Engineer: The target is an RNA binding protein from Paeniglutamicibacter gangotriensis, possibly just one domain of it.

Target sequence: MHHDGGMAKSESFHIQIRDESIRLGQLLKLASFAEDGFHAKQMIEDGMVTVNGEVDTRRGAQIRNGDIVRVNGESVIVETA

Starting minibinder: MEEDLRELVRAIREGRSEEEIEALIDRIARRAAESGPGRYARENPEDAYVYYQFNLHRLARRLRGVKDPAEQLRRLLALVEQ

The predicted pose of the binder on its target:
């Protein structure tokens, strides 16, 4: 067996949003990765955020049902209600 | 609010079902959003329920690894006061 517990340490959490989509910056605030809009903008523009495995530097990127956003080793899976 | 958080701590420690824990979290999140002491609810009322629901769920998961029930309660209190 090649893997150990290290790969299982990633945390994945689901967040249920009210609309069909949410802006990436707003999502970072809701998930407590960012304290406010300025902090969210900085994190995104600095390339700290991936959406479905690809770096996204757009604060206004629309995040939809099933998208996976990763920041600082944590994953948030977005779901619509 | 504190009574609900103590019940959530007990539910975590007793290993109650995910459905029971989710229901407690939903109740706490609604109260935190509607009338809680936290600054988030005052500054972002439209998102407050989602914020507290999500962050309570995440914290509750992490608290399963915390042995001290007083520490579990302290961290939950700190969250709802955000």
């Amino acid at each position: 067996m090649h893997h150990d517990g290290g790969m299982a340490k990633s945390e994945s959490f689901h967040i249920q949003i009210r609309d069909e989509s949410i802006r990436l910056g707003q999502l970072l605030k809701l998930a407590s990765f960012a304290e406010d809009g300025f902090h969210a903008k900085q994190m995104i523009e600095d390339g700290m955020v991936t959406v479905n495995g690809e770096v996204d530097t757009r604060r206004g990127a629309q995040i939809r049902n099933g998208d996976i956003v990763r920041v600082n080793g944590e994953s948030v899976i977005v779901e619509t209600a | 609010m504190e009574e609900d958080l103590r019940e959530l701590v007990r539910a975590i420690r007793e290993g109650r079902s995910e459905e029971e824990i989710e229901a407690l979290i939903d109740r706490i999140a609604r109260r935190a959003a509607e009338s809680g002491p936290g600054r988030y609810a005052r500054e972002n009322p439209e998102d407050a329920y989602v914020y507290y629901q999500f962050n309570l769920h995440r914290l509750a998961r992490r608290l399963r690894g915390v042995k001290d029930p007083a520490e579990q309660l302290r961290r939950l209190l700190a969250l709802v006061e955000q």

Analyst: All structures and outcomes here are computed by a structural model, so they are plausible predictions that no measurement has verified.

Engineer: The first candidate carries V50Q+A60V on the binder's fourth helix. What happens?

Analyst: V50 rests against the target's I15 and L30, while A60 has no lasting contact. The pair ranks far worse, and the model cannot place the binder reliably. Polar glutamine may suit that hydrophobic patch poorly, though A60V could share the blame. The starting design remains the parent sequence.

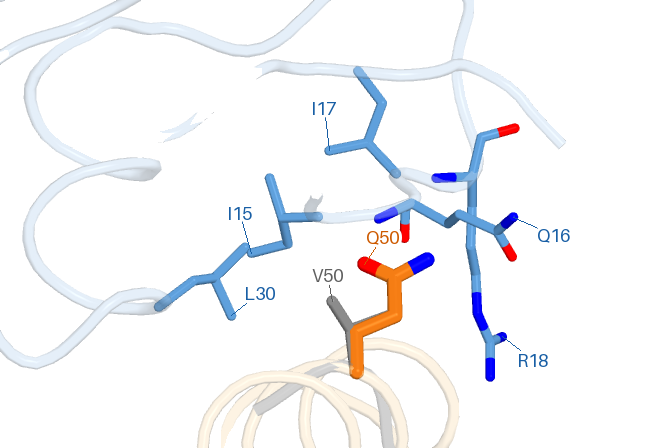
V50Q overlaid on the parent pose near target I15 and L30, with the old side chain gray, the new one orange and target residues blue. Only one of the repeated predictions is pictured each time, with dashes for its possible hydrogen bonds; the text goes by what most predictions agree on, which may be fewer bonds.

Engineer: What about Y51F, where the tyrosine lies against the target's L30?

Analyst: Computed binding goes up, and this candidate becomes the parent sequence. F51 keeps the L30 contact, so the hydroxyl appears dispensable. Two salt bridges also form elsewhere, from binder R58 to target E74 and from binder R61 to target E11. The gain may reflect a small shift in how the helix sits.

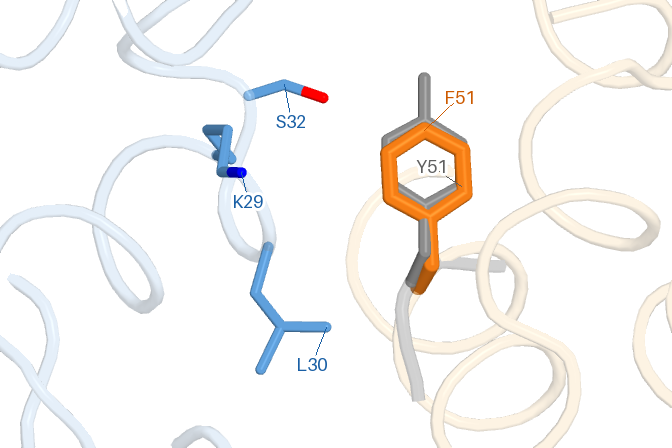
Y51F beside target K29, L30 and S32.

Engineer: How does Y40W+E46K fare?

Analyst: Y40, on the third helix, touches the target's L30. E46, on the fourth, lies against the target's R18 and forms a salt bridge with it. The combination is predicted to be very harmful, leaving no dependable binding arrangement, and is dropped. Lysine would face a like charge and tryptophan might crowd L30, but the two effects cannot be separated.

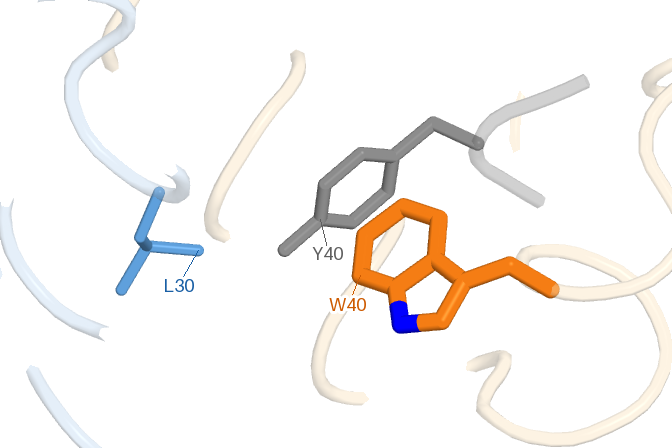
Y40W overlaid on the parent pose, with target L30.

Engineer: N44 sits in a binder loop and makes no sustained contact with the target. What does N44E do?

Analyst: It ranks worse, so asparagine stays. E44 has no sustained contact either, and the interface offers no explanation. An effect on the loop's own shape is one possibility.

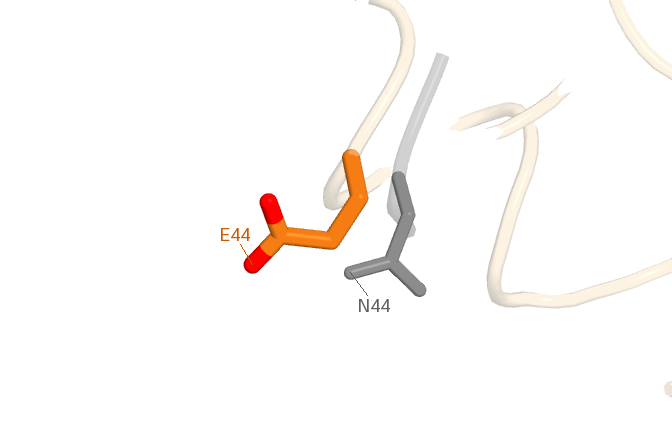
N44E, with no target residue near enough to draw.

Engineer: And E46M, at the glutamate paired with the target's R18?

Analyst: By the model, that candidate is much less likely to bind, and it is discarded. Its position on the target becomes uncertain. Methionine offers a long side chain but no charge, which suggests that the salt bridge matters.

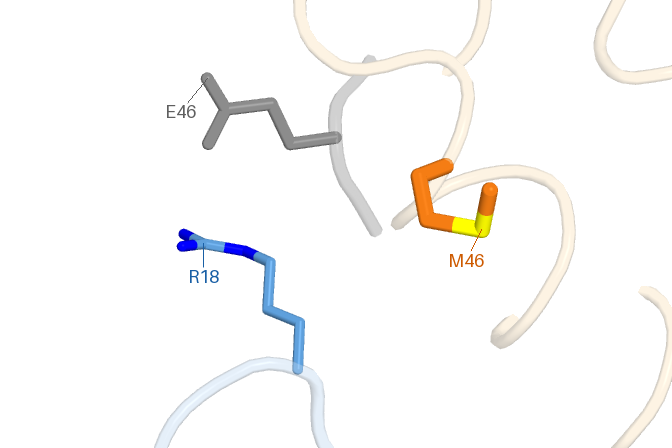
E46M overlaid on the parent pose, with target R18.

Engineer: What comes of R61L?

Analyst: R61, on the fourth helix, touches the target's F13 and pairs with its E11. Computed binding falls sharply with leucine, no clear complex emerges, and the parent sequence stands. A branched aliphatic group may be a poor substitute for arginine's flat, polar end beside the F13 ring. The charge is also lost, though this candidate cannot show how much that matters.

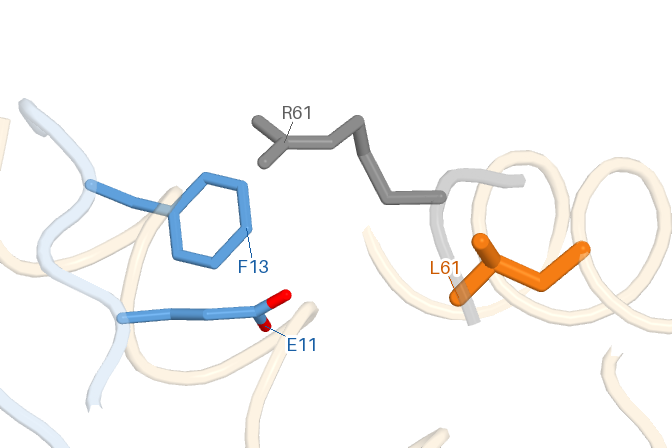
R61L overlaid on the parent pose, with target E11 and F13.

Engineer: How about R58A+R62V?

Analyst: Both binder arginines form salt bridges with the target's E74. R58 also leans on target F13 and hydrogen bonds to the backbone of target A31. The candidate ranks far below the parent sequence and is set aside, with no trustworthy placement. Losing both partners of E74 is a plausible cause, but neither substitution can be blamed individually.

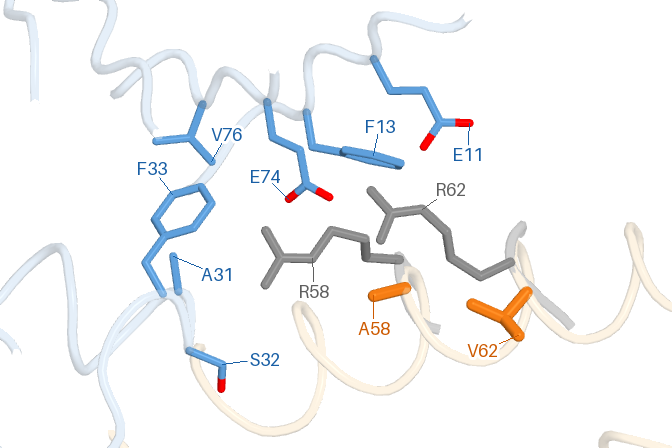
R58A+R62V overlaid on the parent pose, with target residues including F13, A31 and E74.

Engineer: Suppose R58 alone changes, as R58F, at that spot among the target's F13, A31 and E74?

Analyst: The substitution is predicted to be very harmful and is not kept. The model finds no convincing fit. Phenylalanine could in principle stack with F13, but it can supply neither the hydrogen bond nor the salt bridge, so hydrophobic contact alone seems insufficient here.

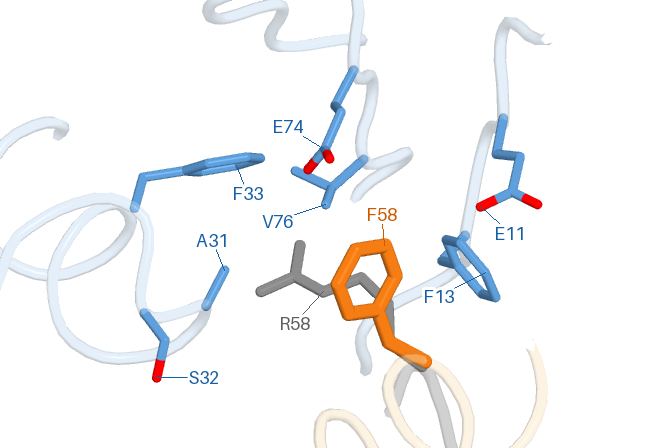
R58F overlaid on the parent pose, with target residues including F13, A31 and E74.

Engineer: What is the prediction for N55G?

Analyst: N55, in the middle of the fourth helix, hydrogen bonds to the target's S32 and to the backbone of its L30. With glycine, computed binding drops steeply and the docking becomes unreliable, so N55 stays. Glycine has no side chain to make those bonds, and its flexibility may also weaken the helix.

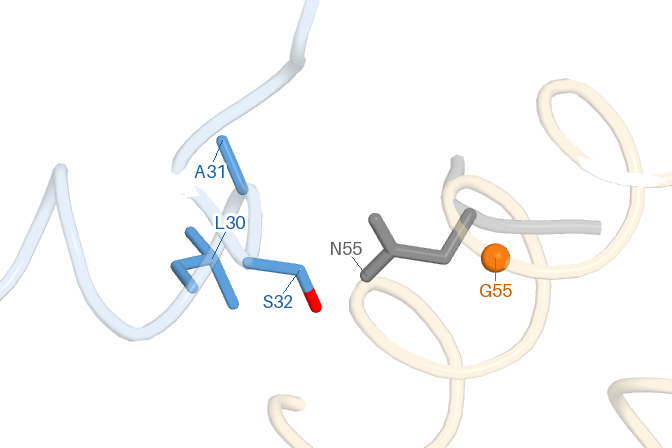
N55G overlaid on the parent pose, with target L30, A31 and S32.

Engineer: V50 touches the target's I15 and L30, and R62 pairs with its E74. What does V50L+R62E do?

Analyst: It ranks much worse, has no well-defined bound position, and goes no further. E62 would put a negative charge beside E74, probably turning attraction into repulsion. Leucine might also be too large for the valine's space, but the pair does not establish that.

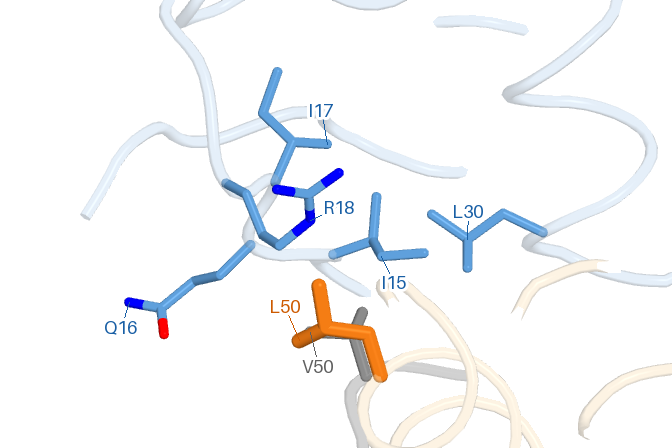
V50L near target residues including I15 and L30.

Engineer: What about R58N, replacing the arginine that reaches the target's F13, A31 and E74?

Analyst: The model rates it far less likely to bind and cannot settle on a complex, so arginine is retained. Asparagine can donate hydrogen bonds, but it is short and neutral. Taken with R58F, this suggests that the site needs arginine's combination of reach, charge and hydrogen bonding.

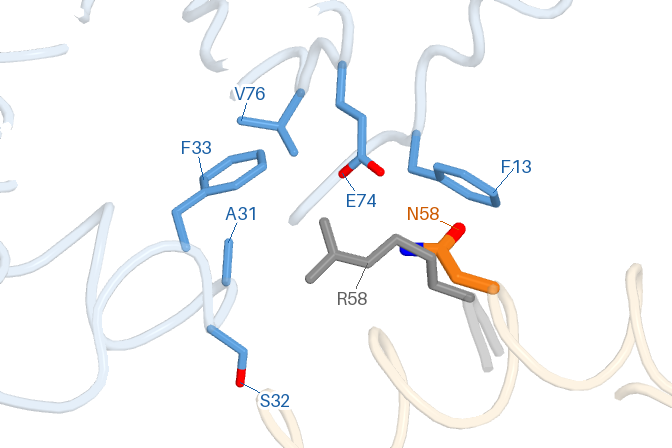
R58N overlaid on the parent pose, with target residues including F13, A31 and E74.

Engineer: How does E46L do in place of the glutamate that bridges to the target's R18?

Analyst: Computed binding goes down a long way, and the parent sequence is unchanged. No reliable interface is predicted. Leucine, methionine and the lysine tried with Y40W all remove the negative charge, which is the simplest explanation for their shared result.

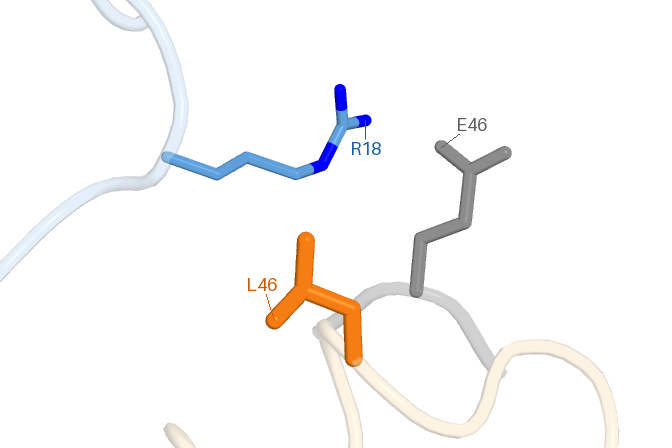
E46L overlaid on the parent pose, with target R18.

Engineer: And its neighbor, with D47S?

Analyst: In the parent sequence, D47 also lies against the target's R18 and makes a salt bridge to it. Serine is predicted to be very harmful, leaving the binder's placement in doubt, and is rejected. E46 is still present, so one acidic partner for R18 apparently does not suffice.

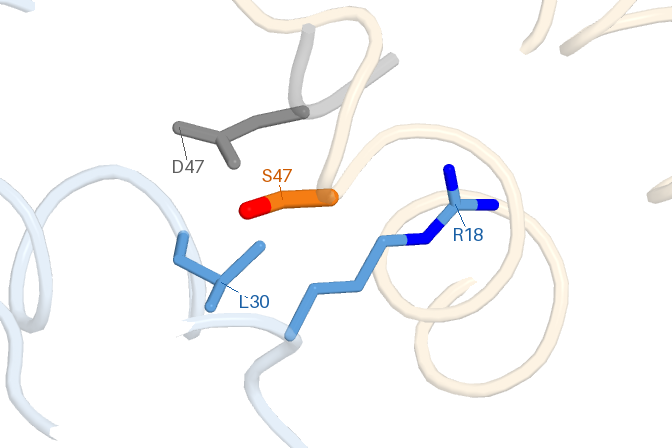
D47S beside target R18 and L30.

Engineer: F51 rests on the target's L30. What happens with F51H?

Analyst: It ranks better and is carried forward as the parent sequence. H51 still touches L30 and adds a hydrogen bond to that residue's backbone. Histidine probably helps by offering a polar nitrogen while keeping a flat ring, a feature of all three residues tried here. Elsewhere, binder R58 gains contact with target F33, and binder R61 loses its salt bridge to target E11, so that bridge seems optional.

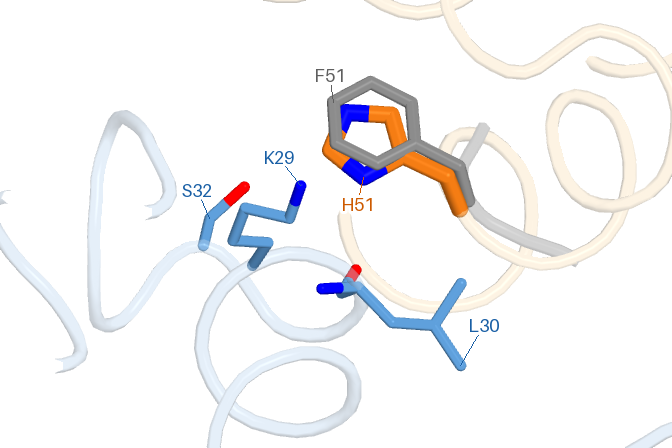
F51H beside target K29, L30 and S32.

Engineer: What does the model make of F54K?

Analyst: F54 sits at the center of the fourth helix's binding face, against the target's F13, H14, I15, A31 and V76. The lysine candidate is predicted to be far less likely to bind, yields no credible complex, and is dropped. It likely removes the main hydrophobic anchor and forces a charge into a largely nonpolar site.

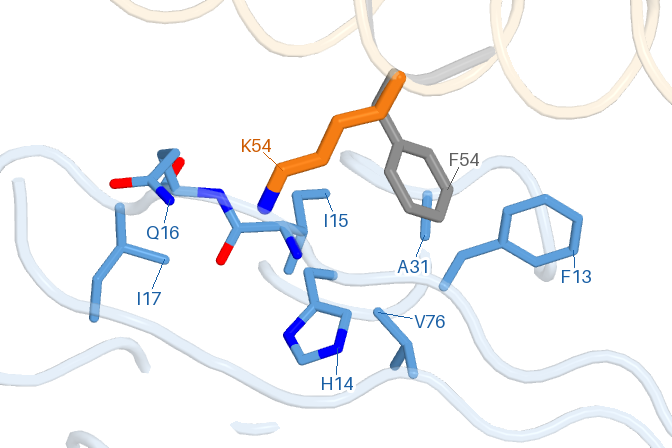
F54K overlaid on the parent pose, with target residues including F13, I15, A31 and V76.

Engineer: How does R61H+G65E turn out?

Analyst: R61 now touches only the target's F13, and G65, further along the helix, makes no regular contact. Together the substitutions are predicted to be helpful, and both are kept. H61 stays against F13, E65 has no consistent target partner, and binder R58 loses its contact with target F33. These contacts do not explain the gain. Histidine's flat, polar ring may suit F13 better than leucine did, or glutamate may steady the helix better than glycine, but neither is tested alone.

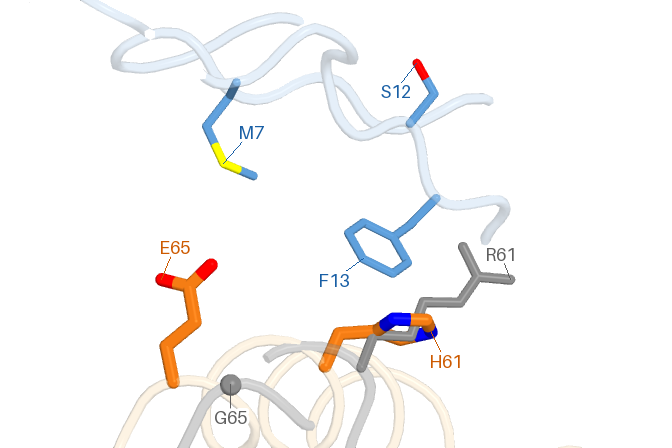
R61H+G65E, with target M7, S12 and F13.

Engineer: Which design is best overall?

Analyst: That last candidate, which differs from the start by Y51H+R61H+G65E. It ranks far better than the starting design, and the model is confident in its interface.

Final sequence: MEEDLRELVRAIREGRSEEEIEALIDRIARRAAESGPGRYARENPEDAYVHYQFNLHRLAHRLREVKDPAEQLRRLLALVEQ

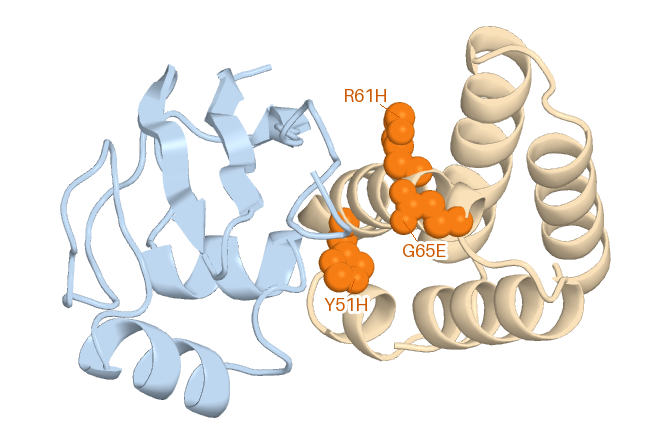
The whole final complex, with the target pale blue, the binder pale orange and side chains that differ from the start as orange spheres.

Engineer: What does this target want from a binder?

Analyst: The predictions favor a helix with a hydrophobic center and matched charges on either side. Binder F54 supplies a large aromatic anchor among target F13, I15, A31 and V76, while V50 covers target I15 and L30. Y40 reaches L30 from the adjacent helix.

Around that center, the model favors hydrogen bonds to the target's backbone: binder H51 and N55 to L30, and R58 to A31, with N55 also bonding to target S32. Acidic E46 and D47 meet the target's R18, and basic R58 and R62 meet its E74. Binder H57 and H61 lie against target F13. The evidence for positions 40, 50 and 62, and for the benefit of H61 and E65, comes only from paired substitutions.

The predictions argue against removing the negative charge at binder position 46 or 47, replacing R58 with a neutral residue, or using lysine at 54, glycine at 55 or leucine at 61. Even loop position 44, away from the contacts, favors asparagine over glutamate.